Recognition of a Bacillota rhodanese-like domain by an antibody Fv

The site on this rhodanese-like domain-containing protein from Bacillota combines hydrophobic strands, loops with accessible backbone, and helices bearing both acids and bases. A binder must cover the nonpolar surface while compensating the polar groups that it strips of water. All outcomes here are predictions drawn from modelled target–binder complexes, and nothing was measured.

Target sequence: MNVKDSYYEITYKELLNLRDNKEYILIDIRPRYEYEKGHIQGALSVPQYELINSYNRLNKKKTYIFICQRGRNSRDVAITLMKYGYNTINLYKGMEAVDEYEEESN

Starting Fv: VH: EVQLVESGGGLVQPGGSLRLSCAASGYSLAGNGAHWVRQAPGKGLEWVGYNVHYDGYTNYNEKFKGRFTISSDKSKNTAYLQMNSLRAEDTAVYYCSRFDILEGRIYWGQGTLVTVSS VL: DIQMTQSPSSLSASVGDRVTITCRASQAIYYYLAWYQQKPGKAPKLLIYSADDLETGVPSRFSGSGSGTDFTLTISSLQPEDFATYYCQELYSPPYTFGQGTKVEIK

A model of the two together, with the target as the first chain:
Amino acid sequence: MNVKDSYYEITYKELLNLRDNKEYILIDIRPRYEYEKGHIQGALSVPQYELINSYNRLNKKKTYIFICQRGRNSRDVAITLMKYGYNTINLYKGMEAVDEYEEESN
Amino acid sequence: EVQLVESGGGLVQPGGSLRLSCAASGYSLAGNGAHWVRQAPGKGLEWVGYNVHYDGYTNYNEKFKGRFTISSDKSKNTAYLQMNSLRAEDTAVYYCSRFDILEGRIYWGQGTLVTVSS
Amino acid sequence: DIQMTQSPSSLSASVGDRVTITCRASQAIYYYLAWYQQKPGKAPKLLIYSADDLETGVPSRFSGSGSGTDFTLTISSLQPEDFATYYCQELYSPPYTFGQGTKVEIK
Repeated sequence: MNVKDSYYEITYKELLNLRDNKEYILIDIRPRYEYEKGHIQGALSVPQYELINSYNRLNKKKTYIFICQRGRNSRDVAITLMKYGYNTINLYKGMEAVDEYEEESN
Repeated sequence: EVQLVESGGGLVQPGGSLRLSCAASGYSLAGNGAHWVRQAPGKGLEWVGYNVHYDGYTNYNEKFKGRFTISSDKSKNTAYLQMNSLRAEDTAVYYCSRFDILEGRIYWGQGTLVTVSS
Repeated sequence: DIQMTQSPSSLSASVGDRVTITCRASQAIYYYLAWYQQKPGKAPKLLIYSADDLETGVPSRFSGSGSGTDFTLTISSLQPEDFATYYCQELYSPPYTFGQGTKVEIK
């Protein structure tokens, strides 16, 4: 049994370099109302519950970057799906990383 | 195989109401519900809206604000479009569709005609 | 709301011609774009998803390209069955807006 057990995460700055590359799919797993209040441009809204119920439709040739508010739920999702053979990455600190990045840029 | 079959279209007078149904097979609506798209005779395609069962989220094209409601019944694997206060300009073929956001595509039904006329 | 503008609104072409249809989004939609073919009295048929991925069973003469705001559908050698109306749709953010359509007619 080949189980992918390497966990990967990236910073928000690194994510910005990847979002125009269709080999990387950005998935915001927060509830839709949080996504609508503000989200990373280029990210699709797929709440965690929906993702769990449809993960078998993920493409094993793509890499999925998961985003939540603080980076914890998305870490667990990334690790779980990695164990099912998908290429997954977690955004370190989730949406909090966006706020920190924007504050530093001011 | 995924199949979507719309029904409930017909002739209705202005100001009337109509409920369209979309019976799904080959997948469960429990996940994403259904999207609705319409096409007036000789015109282009227009997205109407959708809802999601999990969190009660709804999103409608603002053009239809307050008049149309999208819902579904998990036990029947069926989505509904409730249309109220109908106007002549609501005359169209109404399609239901399944948007698979992870694949980035839409599966279509064959449509049901709604005619709003005196 | 994202506006999708197709060009041209219609075109005339002969069998064997290379046909190009463009679609422009009013803001970045990255690669979340689909192309559809529709014949009179029929539901739209998916041709291309994710900007350049060919749907199963669609002939290889159809191709998509572009990202961001500018997208192109190309038919490399037009066939008699390709005379139809073509639509693009953004699938990035609700409302999921369609282009106004491009009618491809026989010359």

Binder residues carry H: for the heavy chain or L: for the light, and target residues have no prefix. Numbering is sequential along each chain. Each trial was built on and compared with the baseline, the best design up to that point.

Trial 1. H:p.Asp100Ser + L:p.Tyr30Leu made predicted binding much weaker. H:Asp100 in CDR-H3 had formed a salt bridge with Arg57, and L:Tyr30 in CDR-L1 had rested against Arg19, Gln41 and Gly42. Losing the charge or the flat ring could have been responsible, but the variant had no reliable binding geometry to inspect. Both edits were dropped.

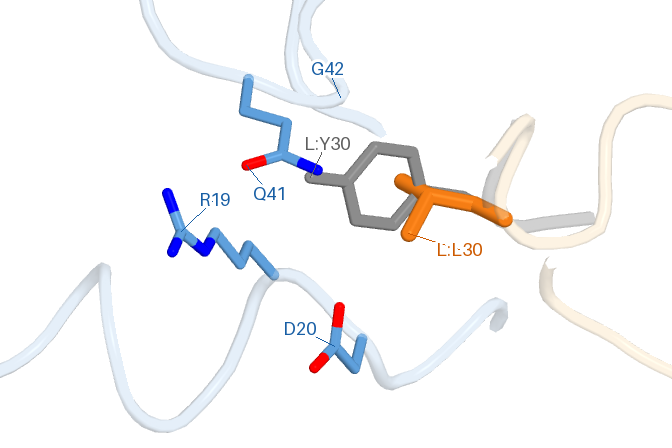
L:p.Tyr30Leu near target Arg19, Gln41 and Gly42, with the old side chain gray, the new one orange and target residues blue. Dashes in these pictures mark polar contacts in a single prediction; the description keeps to bonds found in a majority of the models.

Trial 2. H:p.Tyr54Pro + L:p.Tyr32Phe was predicted to impair binding severely. H:Tyr54 in CDR-H2 had leaned on Tyr49, and L:Tyr32 on Leu44. Proline restricts the backbone and may have distorted the loop, though the lost light-chain hydroxyl could also have mattered. The complex was too uncertain to say, and the baseline stayed.

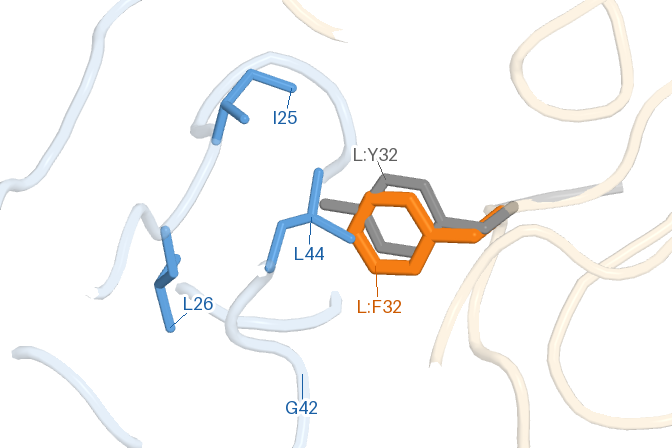
L:p.Tyr32Phe with target Ile25, Leu26, Gly42 and Leu44.

Trial 3. With L:p.Tyr31Glu + L:p.Tyr32Ser, the modelled interaction got far weaker. L:Tyr31 had covered Lys22 and Ile25 and hydrogen-bonded to the Tyr24 backbone, while L:Tyr32 had covered Leu44. Smaller polar side chains probably shielded these strands poorly. No dependable pose emerged, and the pair was discarded.

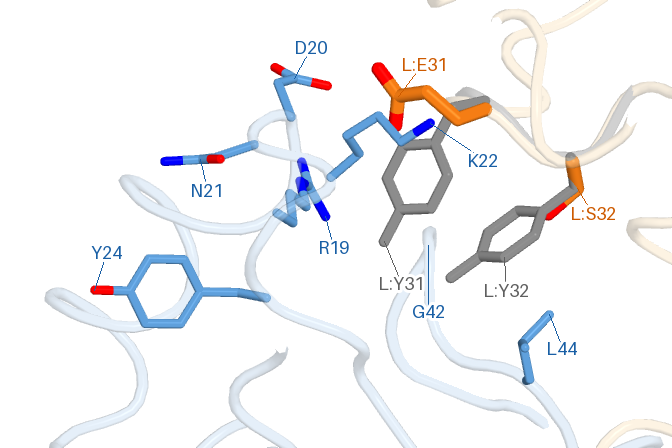
L:p.Tyr31Glu + L:p.Tyr32Ser overlaid on the baseline pose, with target Lys22, Tyr24 and Leu44.

Trial 4. H:p.Gly31Pro + H:p.Asp55Gly + L:p.Tyr30Leu + L:p.Ser50Ala was predicted to be very harmful. H:Gly31 and H:Asp55 had only grazed Glu50 and Arg32, respectively, while L:Ser50 had made a backbone hydrogen bond with Lys22. The edits could have changed heavy-chain loop flexibility, and they again removed the ring beside Arg19. With no settled pose, the cause remained open, and none was kept.

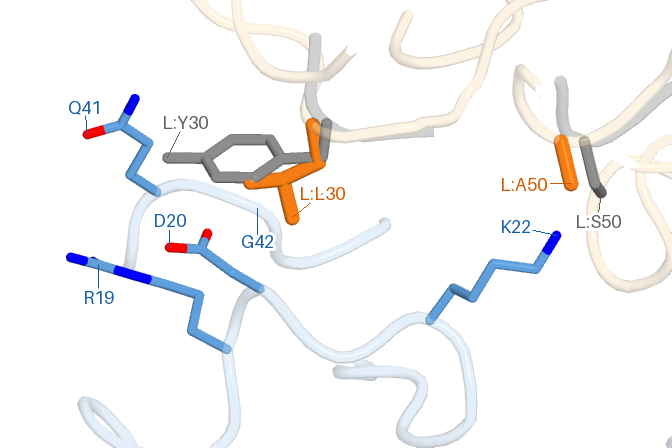
L:p.Tyr30Leu + L:p.Ser50Ala near target Arg19, Lys22, Gln41 and Gly42.

Trial 5. Predicted binding was far weaker after L:p.Asp52Thr + L:p.Tyr92Asp. L:Asp52 in CDR-L2 had paired with the charge of Lys22. L:Tyr92 in CDR-L3 had lain against Gly42 and hydrogen-bonded to its backbone, which a short carboxylate would struggle to reproduce. Either loss might explain why the variant could not be placed with confidence. It was set aside.

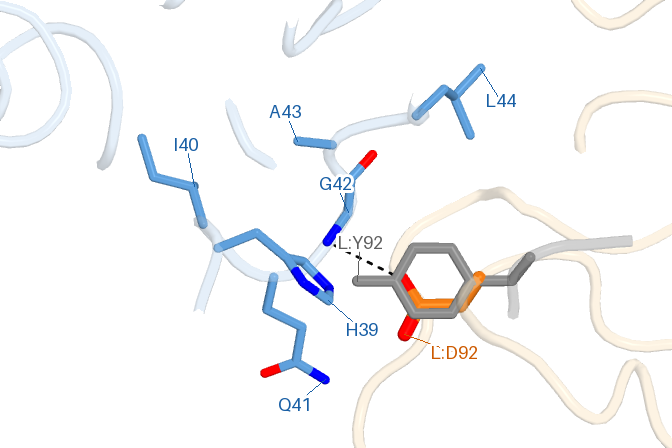
L:p.Tyr92Asp beside the target stretch from His39 to Leu44.

Trial 6. L:p.Tyr92Trp was predicted to impair binding greatly. This single edit left no trustworthy pose, so aromatic character alone was evidently insufficient at Gly42. Tryptophan is bulkier and lacks the hydroxyl, which suggested that the loop required tyrosine's shape, its hydrogen bonding, or both. Tyrosine was retained.

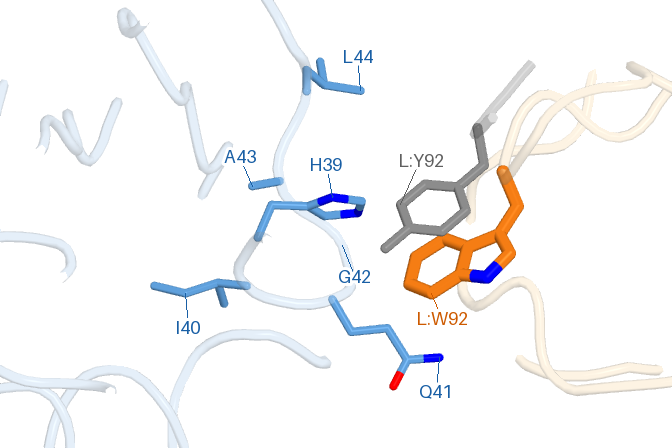
L:p.Tyr92Trp with target His39, Gln41, Gly42 and Leu44.

Trial 7. H:p.Asp55Asn + L:p.Tyr30Phe was predicted to improve binding. H:Asp55 had brushed Arg32, whereas the asparagine made no persistent contact. L:Phe30 sat against Arg19, Gln41 and Gly42 just as tyrosine had. The contacts did not explain the gain, although shedding an unpaired hydroxyl can lower the cost of burial. The pair entered the baseline.

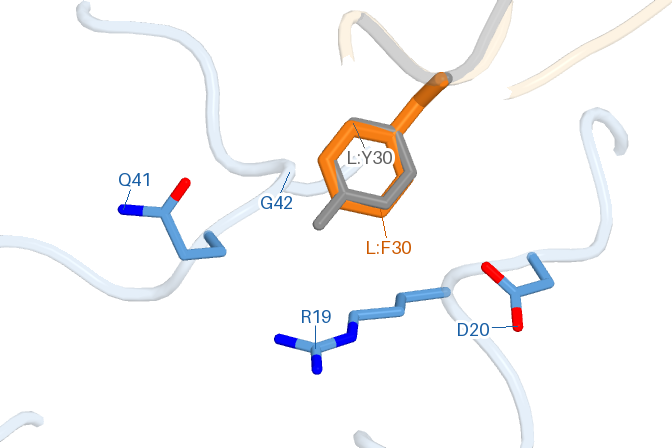
L:p.Tyr30Phe with target Arg19, Asp20, Gln41 and Gly42.

Trial 8. H:p.Tyr54Trp + H:p.Tyr57Glu + H:p.Leu102Phe + L:p.Asp52Gln made the modelled interaction much weaker. H:Tyr57 had rested on Arg32 and hydrogen-bonded to Glu36, so glutamate there risked repulsion. Glutamine could not preserve the salt bridge from L:Asp52 to Lys22. The other edits added bulk against Tyr49 and against Val46 and Leu58. No credible pose was available to separate these effects, and the set was rejected.

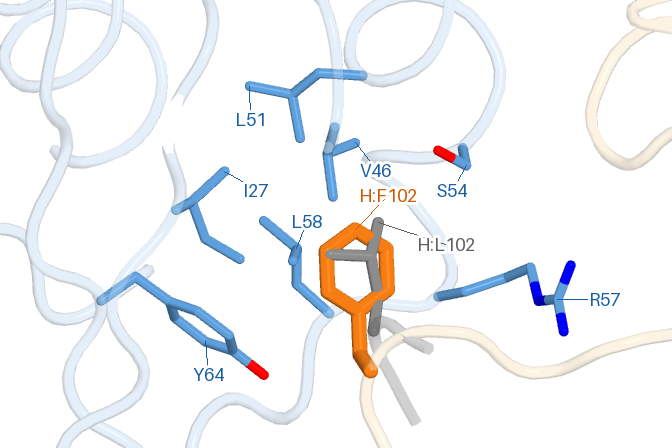
H:p.Leu102Phe among target Ile27, Val46, Leu51 and Leu58.

Trial 9. L:p.Tyr31Phe made predicted binding stronger. In this baseline the tyrosine had packed only against Lys22, without its original hydrogen bond to Tyr24. Phenylalanine reached Asp20, Asn21, Lys22 and Ile25, suggesting that the ring settled more fully without its hydroxyl. Elsewhere, H:Tyr27 and H:Arg98 came against Arg57, and L:Tyr92 against Leu44. The edit was carried forward.

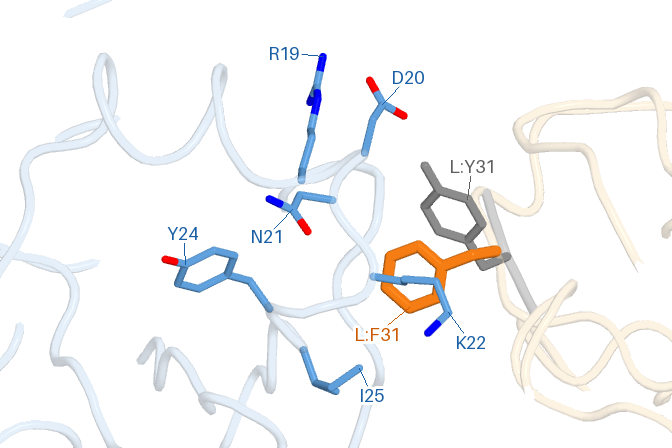
L:p.Tyr31Phe with target Asp20, Asn21, Lys22 and Ile25.

Trial 10. H:p.Leu102Phe + L:p.Ser93Leu was predicted to be helpful. H:Phe102 kept the leucine's contacts with Ile27, Val46, Leu51 and Leu58 and added Arg57, though a backbone hydrogen bond with Tyr64 disappeared. L:Leu93 reached Tyr35, which serine had not steadily touched. Broader nonpolar burial plausibly outweighed the losses, which included the packing of H:Tyr27 and H:Arg98 on Arg57. Both edits were adopted.

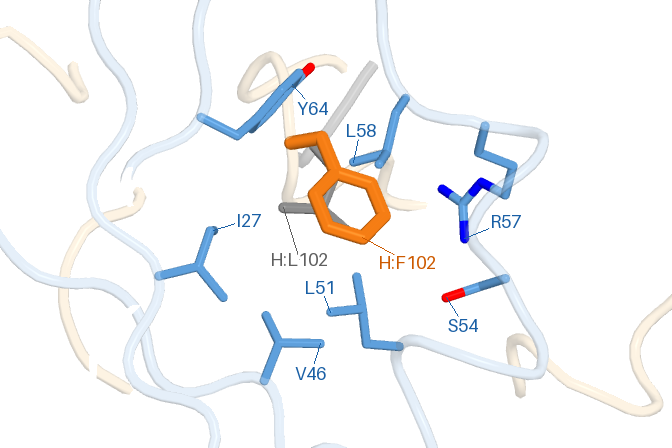
H:p.Leu102Phe with target Val46, Arg57, Leu58 and Tyr64.

Trial 11. With L:p.Phe30Tyr, predicted binding was weaker. Both rings touched Arg19, Gln41 and Gly42, and the restored hydroxyl found no hydrogen bond on the target. This reversal isolated a preference for phenylalanine, perhaps because the hydroxyl lost water without compensation. The baseline was unchanged.

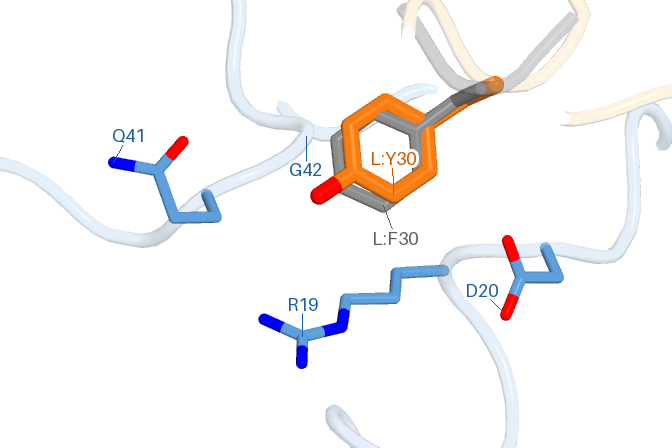
L:p.Phe30Tyr beside target Arg19, Gln41 and Gly42.

Trial 12. Under H:p.Gly31Asp + H:p.Tyr54Leu, the modelled interaction got stronger. H:Leu54 kept the tyrosine's contacts with Tyr49 and Asn53 and added Glu50, so this helix apparently needed no ring. H:Asp31 in CDR-H1 skimmed Asn53 and Ser54, as glycine had, and also approached the positive Arg57. L:Ser50 regained its backbone hydrogen bond with Lys22. The pair joined the baseline, with the credit undivided.

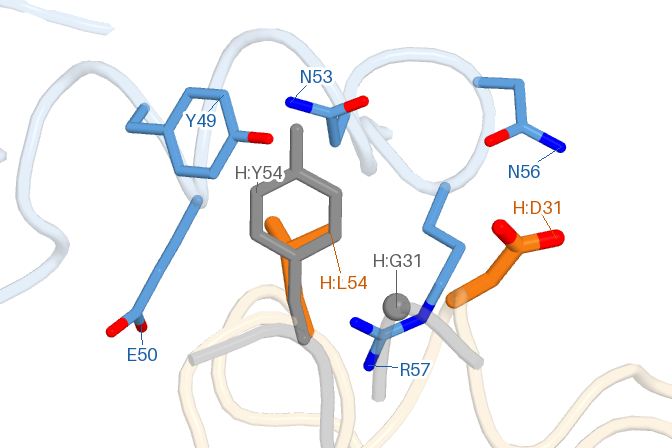
H:p.Tyr54Leu + H:p.Gly31Asp with target Tyr49, Glu50, Asn53 and Arg57.

Trial 13. L:p.Phe30Tyr + L:p.Phe31Tyr was predicted to be harmful. Contacts at L:30 were unchanged. L:Tyr31 hydrogen-bonded to the Tyr24 backbone and kept Lys22 and Ile25, but gave up Asp20 and Asn21. The hydrogen bond seemingly did not repay the cost of the hydroxyls, consistent with the single edits at these positions. Both phenylalanines remained.

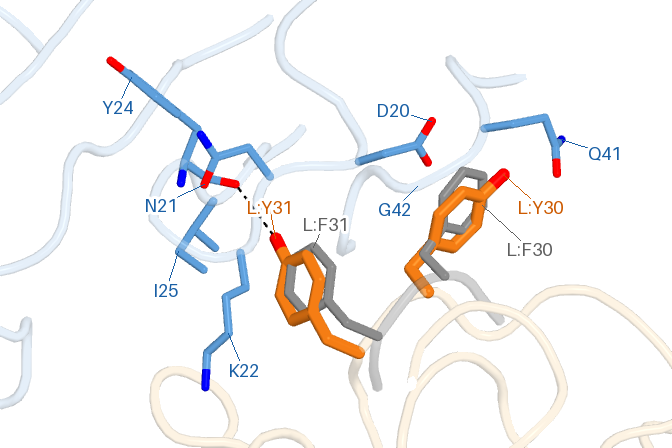
L:p.Phe31Tyr + L:p.Phe30Tyr with target Lys22, Tyr24, Ile25 and Gly42.

Trial 14. H:p.Phe102Leu + L:p.Leu93Ile left predicted binding about the same. H:Leu102 retained only Leu58 from the ring's packing partners but recovered the backbone hydrogen bond with Tyr64. L:Ile93 merely grazed Tyr35 and His39. H:Asp31 gained contact with Ser54, while L:Ser50 lost its bond to Lys22. The contacts did not readily explain why so much lost packing was tolerated. The baseline stood.

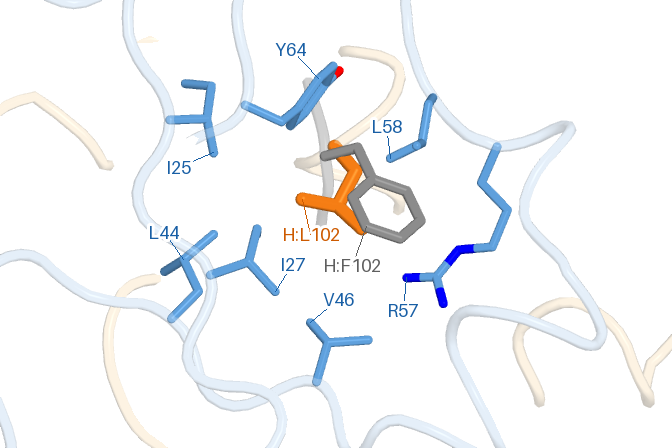
H:p.Phe102Leu with target Ile27, Val46, Leu58 and Tyr64.

Trial 15. H:p.Asn32Asp + H:p.His53Ala + H:p.Phe99Tyr + H:p.Glu103Gln was predicted to improve binding. At H:32, a hydrogen bond and packing with Arg57 gave way to a salt bridge. H:Glu103 had no longer been making steady contact, whereas glutamine, whose amide can donate as well as accept, hydrogen-bonded to Asn59 and the Arg57 backbone. H:53 and H:99 had no steady contact before or after. Hydrogen bonds also appeared from H:Asp31 to Asn53 and from H:Tyr57 to Glu36. The richer polar network was a likely cause, though no edit was isolated. All were kept.

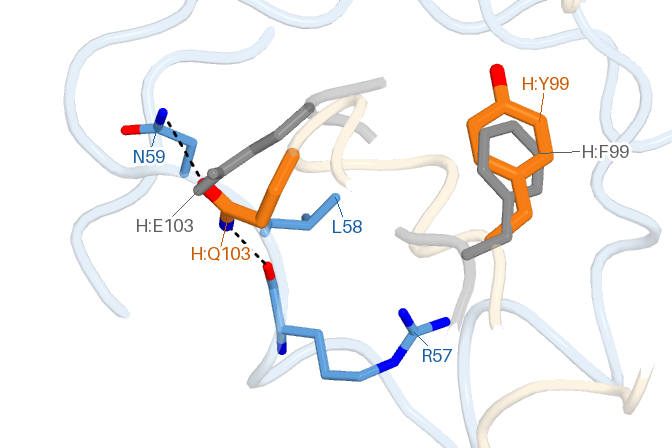
H:p.Glu103Gln + H:p.Phe99Tyr near target Arg57, Leu58 and Asn59.

Trial 16. L:p.Ser50Tyr was predicted to be harmless, with no clear benefit. The backbone hydrogen bond with Lys22 was exchanged for ring packing on Ile25 and Lys62. L:Tyr32 gained a hydrogen bond to the Gly42 backbone and L:Asp52 packed against Lys22, but L:Tyr92 left Leu44. Gains and losses apparently balanced, and serine stayed.

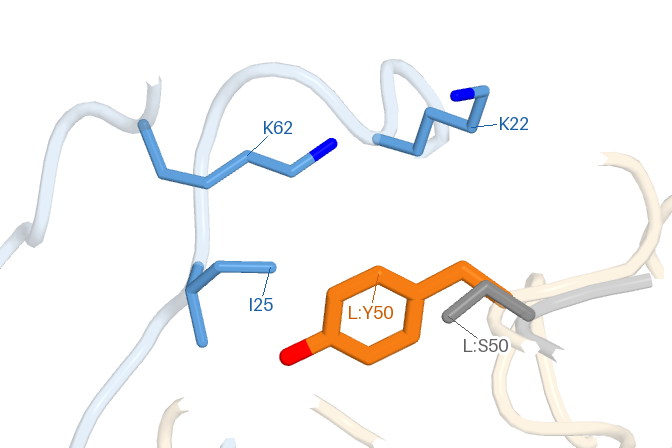
L:p.Ser50Tyr with target Lys22, Ile25 and Lys62.

Trial 17. After H:p.Asp32Glu + L:p.Phe31Gly, the modelled interaction got weaker. H:Glu32 preserved the salt bridge with Arg57 and added packing there. Glycine abandoned the ring's contacts with Asp20, Lys22 and Ile25, and neighbouring L:Phe30 slipped off Arg19, although L:Asp52 gained packing on Lys22. The missing ring was the likelier cause, but it was not tested alone. Neither edit was kept.

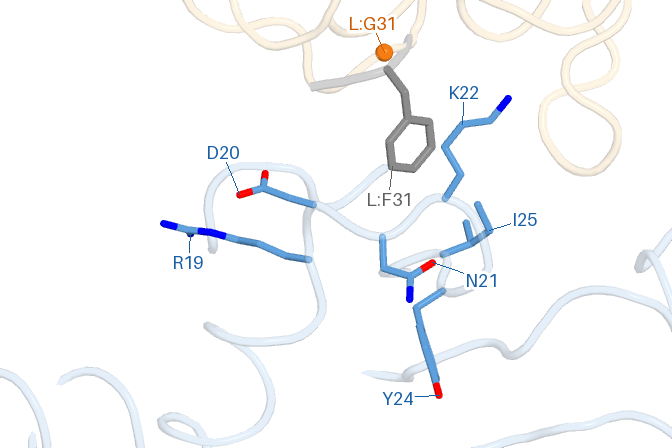
L:p.Phe31Gly with target Arg19, Asp20, Lys22 and Ile25.

The best design was that of trial 15, which also carried the edits of trials 7, 9, 10 and 12. Its predicted binding was far stronger than that of the starting Fv, and its interface was modelled with confidence.

Final Fv: VH: EVQLVESGGGLVQPGGSLRLSCAASGYSLADDGAHWVRQAPGKGLEWVGYNVALNGYTNYNEKFKGRFTISSDKSKNTAYLQMNSLRAEDTAVYYCSRYDIFQGRIYWGQGTLVTVSS VL: DIQMTQSPSSLSASVGDRVTITCRASQAIFFYLAWYQQKPGKAPKLLIYSADDLETGVPSRFSGSGSGTDFTLTISSLQPEDFATYYCQELYLPPYTFGQGTKVEIK

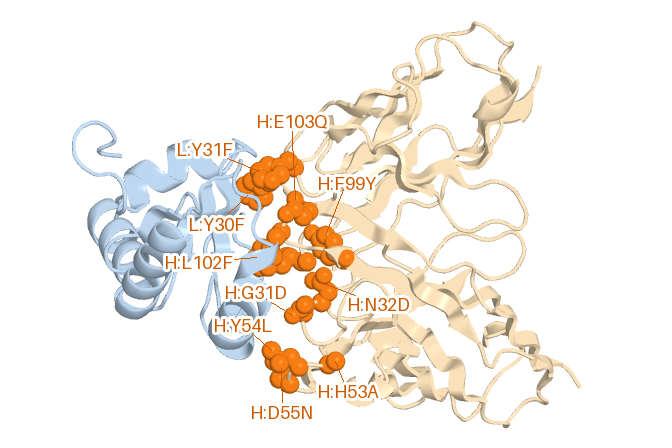
The whole final complex, with the target pale blue, the binder pale orange and side chains that differ from the start as orange spheres.

For this target, the predictions favored rings against its loops. Phenylalanine was preferred to tyrosine at L:30, facing Arg19, Gln41 and Gly42, and at L:31, facing Lys22 and Ile25. L:92 called for tyrosine, which in the final model hydrogen-bonded to His39 and the Gly42 backbone. H:Ile101, L:Tyr32 and H:Phe102 covered the hydrophobic surface around Leu44, Val46 and Leu58, although leucine at H:102 was tolerated alongside L:Ile93. Aliphatic side chains served at H:54, against Tyr49, and at L:93, against Tyr35.

Around this packing, the favored design placed carboxylates at H:32 and H:100 for Arg57, and at L:52 and L:53 for Lys22. H:Asp31 hydrogen-bonded to Asn53, H:Asn55 to Glu50, H:Tyr57 to Glu36 and H:Gln103 to Asn59. The predictions most directly disfavored tryptophan at L:92 and hydroxyls on the rings at L:30 and L:31. On evidence from combined edits only, they also argued against removing the CDR-L1 rings or H:Tyr57, neutralizing H:Asp100 or L:Asp52, and placing proline at H:31 or H:54.